# Substitutions in a minibinder against a bacterial glutathione S-transferase

A phenylalanine on a loop near the N terminus marked the binding site on this bacterial glutathione S-transferase. The surface around it mixed methionines and other aromatic rings with charged side chains and stretches of loop backbone. The binder was a helical miniprotein of 66 residues.

Target sequence: MAIVLYHHPFSRAANTVWMLEEVGVEYELKFVDIMAGDQKKEEVTKLNPMGKLPLLVDGDTVVTESAAIGLYLADRYASGRLAPKLDDAARGTYFRWSLFAPSVIEPGSMAKAGNWEFRAGSAGWGNYDDMIATMESAISGRDFVLGKEFSMADVIFGGTIAYMLDFKMLEPRPSFTGYAKRVKARPAYAKSEARNKAVMDERGLKMPGA

Starting binder sequence: SYLQRVKDLEDGSSKEFLNLLFEIANAGKLTPEILRAQYEIIRKKNDDGDPDAFKLWYVFNRQIKQ

In silico complex, binder last:
């Protein structure tokens, strides 16, 4: 049986569709109506007590956390192509930028959007300006975070940057907009966008600007 | 009620709407009815050309996964 992704086009699972298209495996989408709270029901919570999407099932293996799913898929289905091999020192940089997105960019962006009071020296995401400078440093002078070669780190890190630019949450510096254009040029990205749109059309859902 | 407060801000300040998005989520009071109202209002603000609609969507989208 194919890989099953518990999915909603308004969830982070939309980016997981891109991950699946990049690795080129057969998969099915199982719709979870997060607008109705279905992610908090037993069907989901028995596999993920956090009651969140994405949730991926590959045979007997259940993987949650968007970045972990990307890393799992790349190592299992695209080792040497989308993930550096185990003995390749590039895995250090690969992990760094893959984890930076969910661990720093996401909470740092929410803290900024919500005007949260916190101590930057205590918070794992640091201060906003350092976050932005670090994001830019990851891609300055290179096509992708590992250099010339696209990897799953660019789906995770680049998907986050592209989303933030699309929704005007990130200043559109040439470095960011150029990088977003490069990652969006992947054929698998276009396929994932079409697949997510098909789900939206079937369910009568529309993104802002659509 | 939170639902009524959401509805009252349909034509109101996007800053106040954003603050309410965070307040409801932090209170653990997001319900399907409130989520639907938020979704429809953000769509309307975008259709009306509100430049802040994208930011509201970003925050809404990050929160509906709770």
């Amino acid at each position: 049986m194919a890989i099953v992704l518990y999915h909603h086009p308004f969830s982070r699972a939309a980016n997981t569709v891109w991950m699946l298209e990049e690795v080129g495996v057969e998969y099915e989408l199982k719709f979870v109506d997060i607008m109705a709270g279905d992610q908090k029901k037993e069907e989901v919570t028995k596999l993920n007590p956090m009651g969140k999407l994405p949730l991926l099932v590959d045979g007997d293996t259940v993987v949650t956390e968007s970045a972990a799913i990307g890393l799992y898929l790349a190592d299992r289905y695209a080792s040497g192509r989308l993930a550096p091999k185990l003995d390749d020192a590039a895995r250090g940089t690969y992990f760094r930028w893959s984890l930076f997105a969910p661990s720093v960019i996401e909470p740092g962006s929410m803290a900024k959007a919500g005007n949260w009071e916190f101590r930057a020296g205590s918070a794992g995401w640091g201060n906003y300006d350092d976050m932005i400078a670090t994001m830019e440093s990851a891609i300055s002078g290179r096509d992708f975070v590992l250099g010339k070669e696209f990897s799953m780190a660019d789906v995770i890190f680049g998907g986050t940057i592209a989303y933030m630019l699309d929704f005007k949450m990130l200043e559109p510096r040439p470095s960011f907009t150029g990088y977003a254009k490069r990652v969006k040029a992947r054929p698998a990205y276009a396929k994932s966008e079409a697949r997510n749109k098909a789900v939206m059309d079937e369910r009568g859902l529309k993104m802002p600007g659509a | 009620s939170y639902l009524q407060r959401v509805k009252d801000l349909e034509d109101g300040s996007s800053k106040e709407f954003l603050n309410l998005l965070f307040e409801i989520a932090n209170a653990g009071k997001l319900t399907p009815e409130i989520l639907r109202a938020q979704y429809e209002i953000i769509r309307k603000k975008n259709d009306d050309g509100d430049p802040d609609a994208f930011k509201l969507w970003y925050v809404f989208n990050r929160q509906i996964k709770q």

Every structure and outcome here was computed by a predictive model, and none was measured at the bench.

In the starting complex, target F10 was surrounded by binder Y39, W57, N61 and I64. The binder's fourth helix also lay against target Y163, F167 and M169, while its third helix reached target M35 and the C-terminal loop. Each design was built on the working design, meaning the best one so far, and compared with it.

## Design 1: I64S and K65R

Binder I64, at the end of helix 4, rested against target F10 and I34. Binder K65, in the following loop, lay against target S11 and R12, which brought like charges together. Replacing them with serine and arginine was predicted to be neutral, and the starting sequence remained the working design.

S64 kept no consistent contact, and R65 only grazed target Q39, K40 and G51. Moving a positive charge away from target R12 may have offset the lost hydrophobic packing, but the two effects could not be separated.

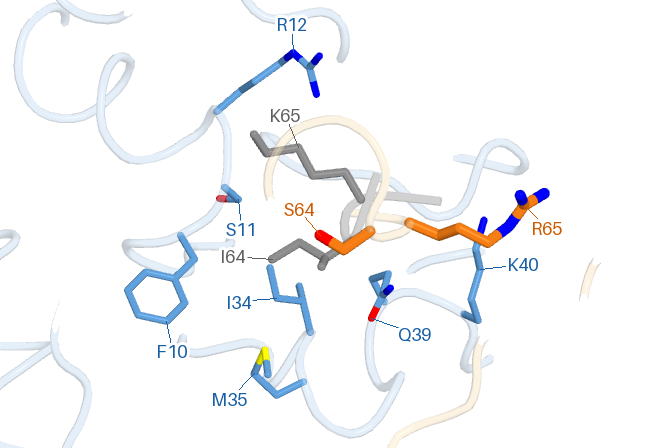
Binder I64S and K65R, with old side chains in gray, new ones in orange, and target residues including F10, R12, I34 and Q39 in blue. Here and below, any dashes link polar atoms that lie close in one sampled model; only those that persist from model to model count as bonds in the text.

## Design 2: K55V

Binder K55, in helix 4, leaned on target M169. With valine there, the design was less likely to bind, by the model, and was set aside.

The modelled placement was too uncertain to assign contacts to V55, so contacts could not explain the result. Valine is short, branches close to the backbone and suits helices less well than lysine, any of which might have contributed.

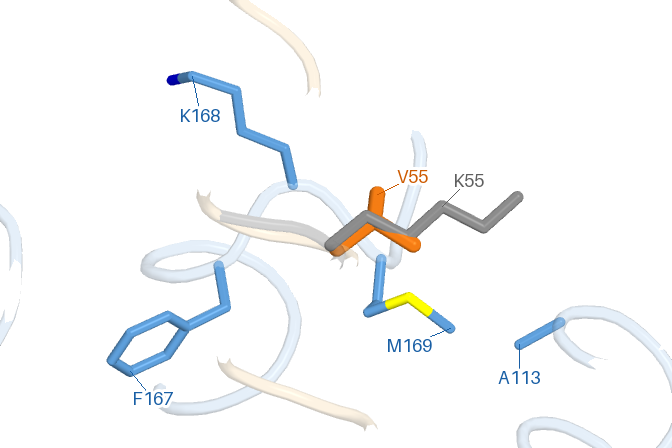
Binder K55V with target A113, F167, K168 and M169.

## Design 3: L35N

In helix 3, binder L35 made a hydrophobic contact with target M35. Substituting asparagine left predicted binding about the same, so the leucine stayed.

N35 still touched target M35 and added a hydrogen bond to its backbone. The new bond may have roughly paid for placing a polar amide where a nonpolar side chain had been.

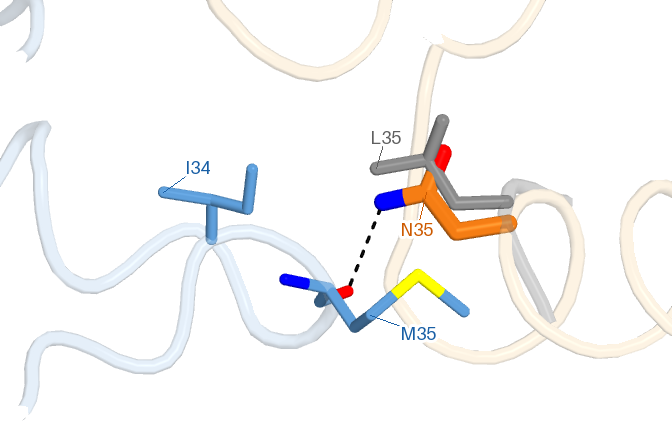
Binder L35N beside target I34 and M35.

## Design 4: K65N

Binder K65, which sat against target S11 and the positively charged R12, was changed to asparagine. The result was a large predicted gain, and this became the working design.

N65 settled against target K52 and L53 and hydrogen bonded to the L53 backbone. Removing the repulsion with target R12 probably helped. However, the arginine in design 1 had also left R12, with no net gain alongside I64S. That suggested an added benefit from a short, neutral amide able to pair with the loop backbone.

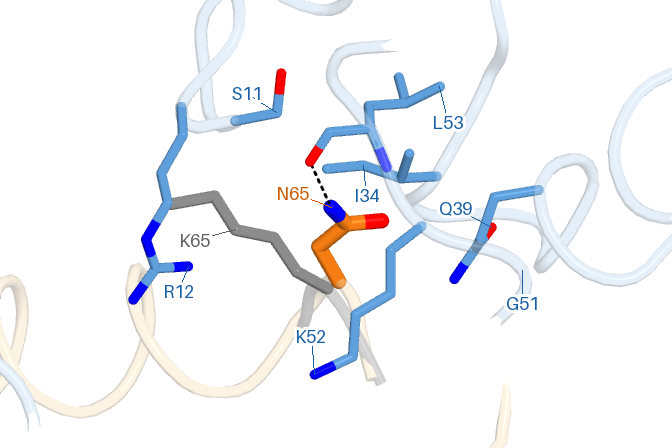
Binder K65N with target residues including S11, R12, K52 and L53.

## Design 5: N46H and F54L

Binder N46, in helix 3, touched target P208 and hydrogen bonded to the backbone of G209. Binder F54, in helix 4, lay against target F167 and K168. Together, histidine at 46 and leucine at 54 were predicted to strengthen binding, and both were carried forward.

H46 stayed against target P208, and L54 kept both of the phenylalanine's partners. Next door, binder K55 gained a backbone-to-backbone hydrogen bond with target F167. The smaller leucine may have let helix 4 sit closer, although neither substitution was tested alone.

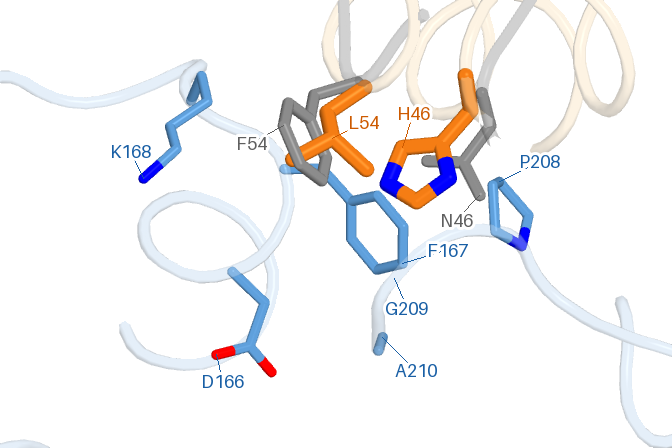
Binder N46H and F54L with target residues including F167, K168, P208 and G209.

## Design 6: Y58L and Q63Y

Binder Y58 projected from helix 4 into a patch formed by target M110, Y163, M164, F167 and M169. Binder Q63, further along, only brushed target M110. With leucine at 58 and tyrosine at 63, the modelled interaction got much weaker, and the pair was dropped.

L58 no longer reached target M110 or M164, though Y63 now rested on M110. Binder F22 also lost contact with target W116, and binder W57 lost its hydrogen bond to target Y163. A likely reading was that leucine could not fill a broad patch suited to an aromatic ring, but Q63Y could have shared the blame.

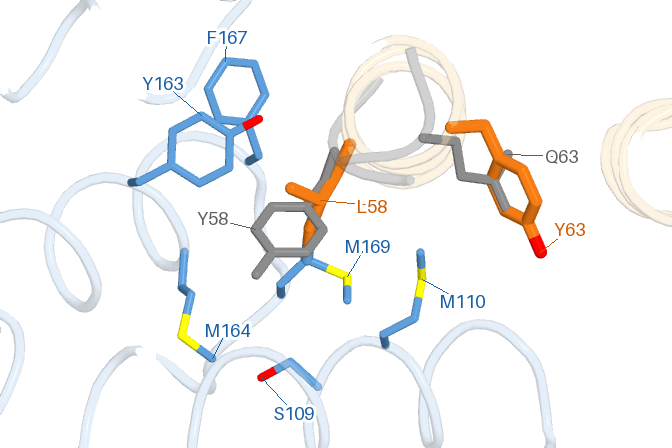
Binder Y58L and Q63Y with target residues including M110, Y163, M164, F167 and M169.

## Design 7: K55V and I64F

Binder K55 touched target M169 and bonded through its backbone to F167, while binder I64 lay against target F10 and I34. Changing them to valine and phenylalanine was predicted to be deleterious. The working design was unchanged.

V55 kept the backbone bond and touched target K168 and M169. F64 left target F10 and lay on I34 and M35, and binder F22 and N61 lost packing against target W116 and Y163, respectively. Because K55V had been unfavorable alone, the result said little about the phenylalanine itself.

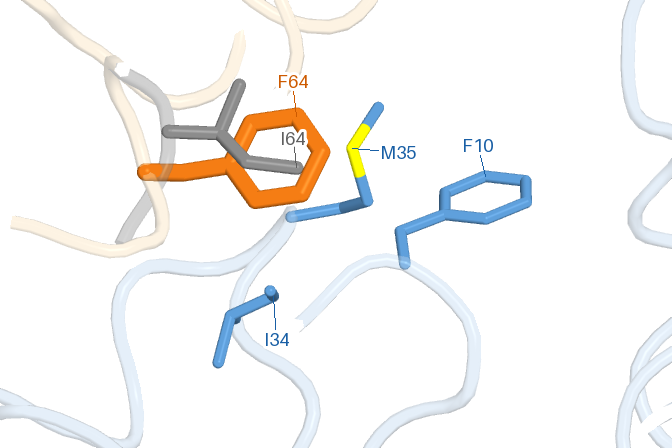
Binder I64F with target F10, I34 and M35.

## Design 8: Y39F

Binder Y39, in helix 3, rested against target F10 and M35 and hydrogen bonded to the backbone of K206. Phenylalanine, which lacks only the hydroxyl, gave a predicted loss and was not kept.

F39 touched all three target residues but made no hydrogen bond. One possible reason was that a large ring beside the target backbone fitted poorly without a polar group to pair with it.

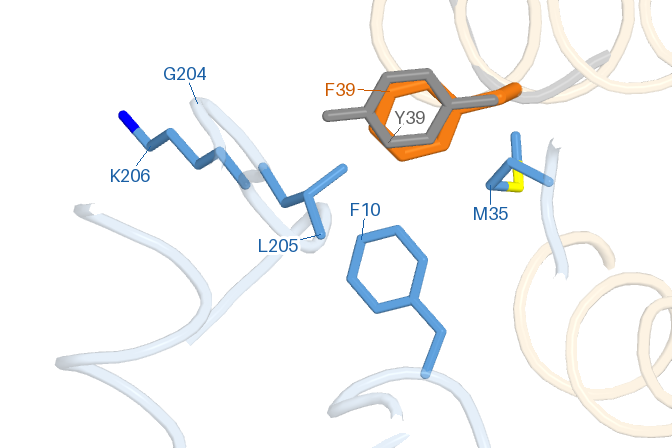
Binder Y39F with target F10, M35 and G204 to K206.

## Design 9: H46G and W57F

Binder H46 touched target P208. Binder W57, in helix 4, sat among target F10, F167, M207 and P208 and hydrogen bonded to Y163. With glycine at 46 and phenylalanine at 57, the design was about as likely to bind, by the model, and neither change was adopted.

G46 only skimmed target P208 and G209, while F57 kept the tryptophan's packing partners without its hydrogen bond. Binder I42 and D47 picked up contacts with target P208 and G209, respectively, as binder F60 and N61 gave up some of theirs. A smaller aromatic ring seemed adequate here, perhaps helped by this rearrangement.

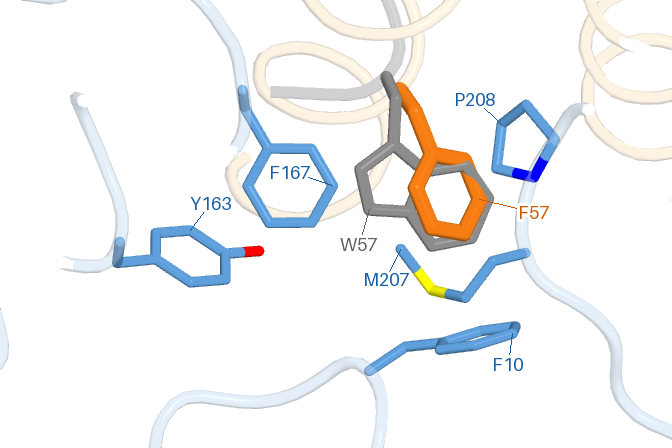
Binder W57F among target F10, Y163, F167, M207 and P208.

## Design 10: L35K and R43L

On helix 3, binder L35 touched target M35, and binder R43 lay against target K206, another positive residue. Lysine at 35 with leucine at 43 was predicted to be beneficial, and both entered the working design.

K35 kept the contact with target M35 and hydrogen bonded to the backbone of I34. L43 spread across target K206, M207 and P208. Elsewhere, binder N61 gained packing against target F10, binder R62 formed a salt bridge with target E106, and the backbone of binder N65 bonded to target Q39. Trading charge repulsion for nonpolar contact was a plausible cause, though the share due to K35 was unknown.

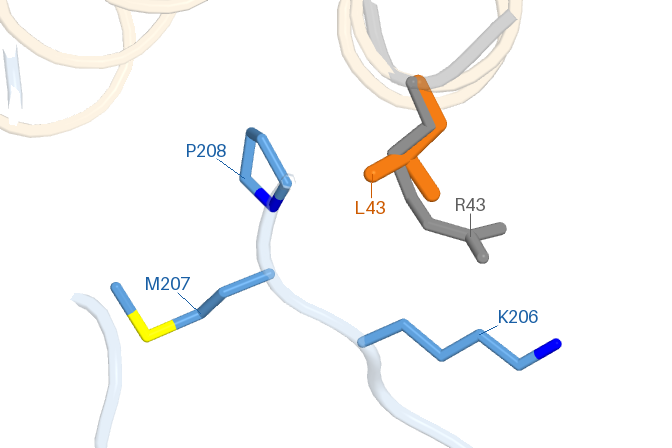
Binder R43L beside target K206, M207 and P208.

## Design 11: L43P and K55L

Binder L43 covered target K206 to P208, and binder K55 contacted target F167 and M169. Proline at 43 and leucine at 55 were together predicted to weaken binding greatly, and were discarded.

P43 reached only target P208, whereas L55 kept the lysine's contacts. More distant losses separated binder Y58 from target M110, removed binder N65's packing against target L53, and broke the bond from binder I64 to target Q39. Proline cannot donate a helical backbone hydrogen bond and may have distorted helix 3, but a cost from K55L could not be excluded.

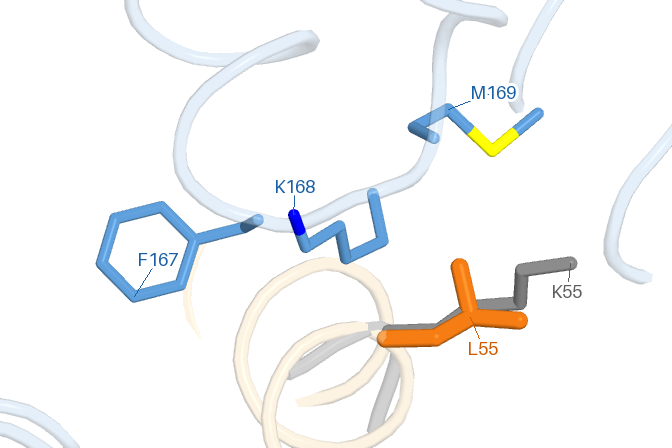
Binder K55L with target F167, K168 and M169.

## Design 12: F60D and I64L

In helix 4, binder F60 lay on target M35. Binder I64 touched target F10 and I34 and bonded through its backbone to Q39. The modelled interaction got weaker with aspartate at 60 and leucine at 64, so the working design stood.

Neither new residue held a lasting contact. Binder K35 and N61 also lost their hydrogen bonds to the backbones of target I34 and F10. Aspartate probably suited this nonpolar patch poorly. Since even serine at 64 had been tolerated in design 1, F60D was the likelier cause, although it was not isolated.

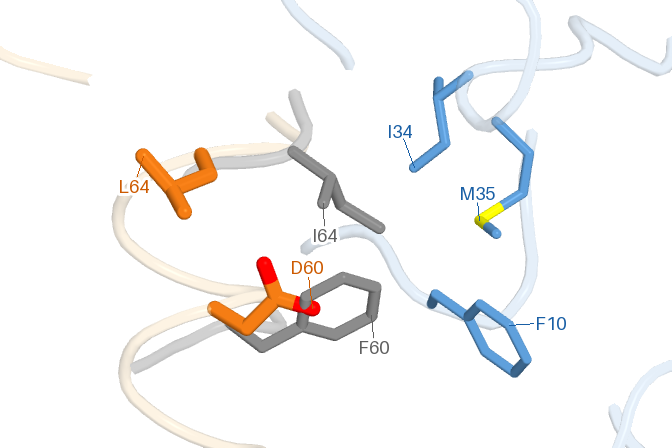
Binder F60D and I64L with target F10, I34 and M35.

## Design 13: R36Q

Binder R36, in helix 3, made only glancing contact with target M35. Glutamine was predicted to be neutral and was not carried forward.

Q36 was just as peripheral, which probably explained the tolerance. Binder H46 lost a hydrogen bond to the backbone of target G209, and binder N61 lost packing against target F10, without an evident cost.

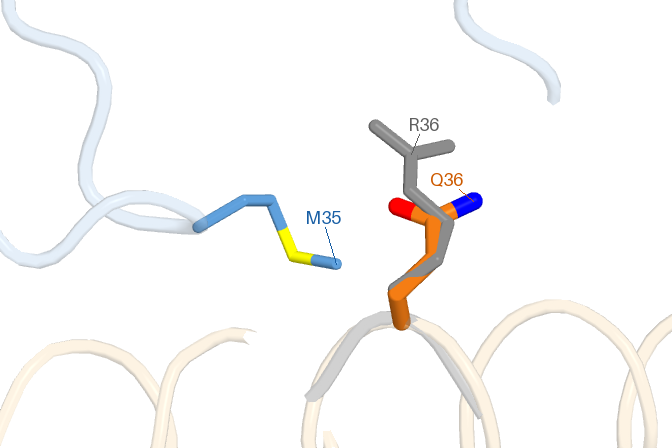
Binder R36Q near target M35.

## Design 14: Y39L and K55R

Binder Y39 linked target F10, M35 and the K206 backbone, and binder K55 met target F167 and M169. Leucine at 39 with arginine at 55 produced neither a predicted gain nor a loss, leaving the working design in place.

L39 touched only target M35, while R55 reproduced the lysine's contacts, as might be expected of another long, positive side chain. The bond to target K206 was gone here too, so its absence alone seemed insufficient to explain the Y39F result.

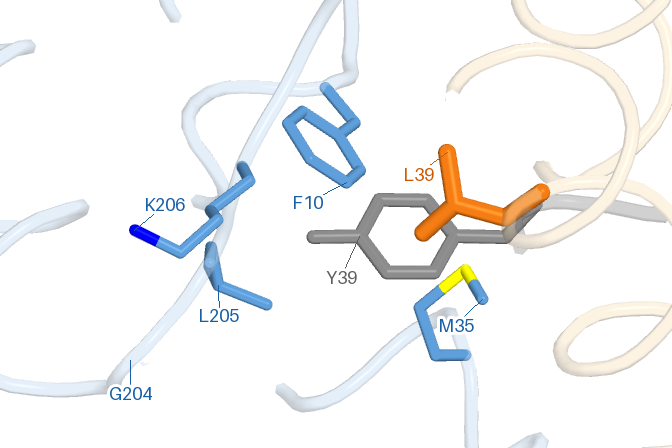
Binder Y39L with target F10, M35 and G204 to K206.

## Design 15: Y39S and Q66S

Binder Y39, with its contacts to target F10, M35 and K206, became serine. So did the binder's terminal Q66, which hydrogen bonded to target K52 and, through its backbone, to Q39. Predicted binding stayed about level, and neither substitution was retained.

S39 scarcely reached target M35, and S66 only brushed target Q39, K40 and K52. Hydrogen bonds from binder H46 to target G209 and from binder W57 to target Y163 also disappeared. The contacts did not explain why so much could be lost without a predicted penalty.

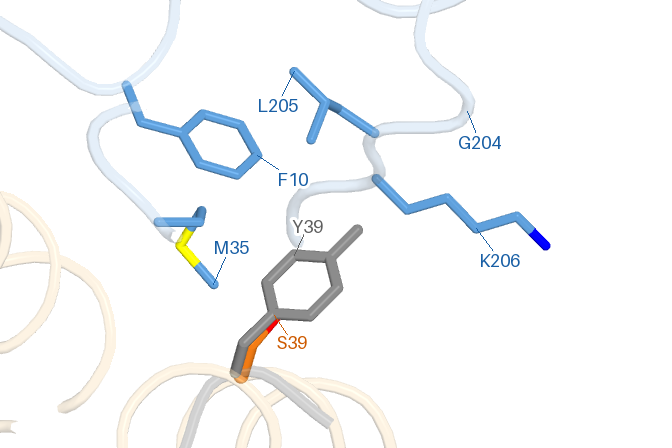
Binder Y39S with target F10, M35 and G204 to K206.

## The final design: L35K, R43L, N46H, F54L and K65N

Design 10 ranked highest in the series. By the model, it was far more likely to bind than the starting sequence, and its interface was predicted with confidence.

Final binder sequence: SYLQRVKDLEDGSSKEFLNLLFEIANAGKLTPEIKRAQYEIILKKHDDGDPDALKLWYVFNRQINQ

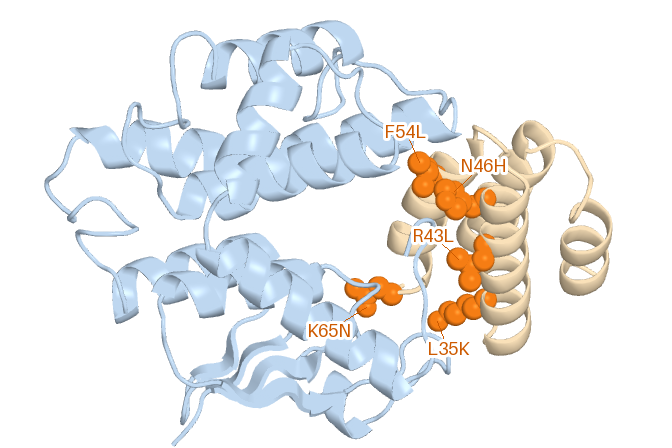
The whole final complex, with the target in pale blue, the binder in pale orange and the side chains that differ from the start as orange spheres.

## What this target wants from a binder

The predictions favored a hydrophobic face on binder helix 4. It placed tyrosine at 58 in the methionine-rich patch around target Y163 and F167, an aromatic ring at 57 between target F10 and the C-terminal loop, and nonpolar residues at 60 and 64 over target F10, I34 and M35. Leucine sufficed at 54. Most of this evidence came from paired substitutions.

Around that face, they favored pairing with target loop backbone and keeping positive charge at binder 65 and 43 away from target R12 and K206. Asparagine at 65 gave the clearest single predicted gain, and leucine at 43 was favored together with lysine at 35. Lysine or arginine suited 55, while 36 and 46 appeared tolerant. Binder position 39 accepted tyrosine and, in paired changes, leucine or serine.

The predictions argued directly against valine at 55 and phenylalanine at 39. Less directly, they argued against proline within helix 3, a smaller aliphatic side chain at 58 and an acidic one at 60.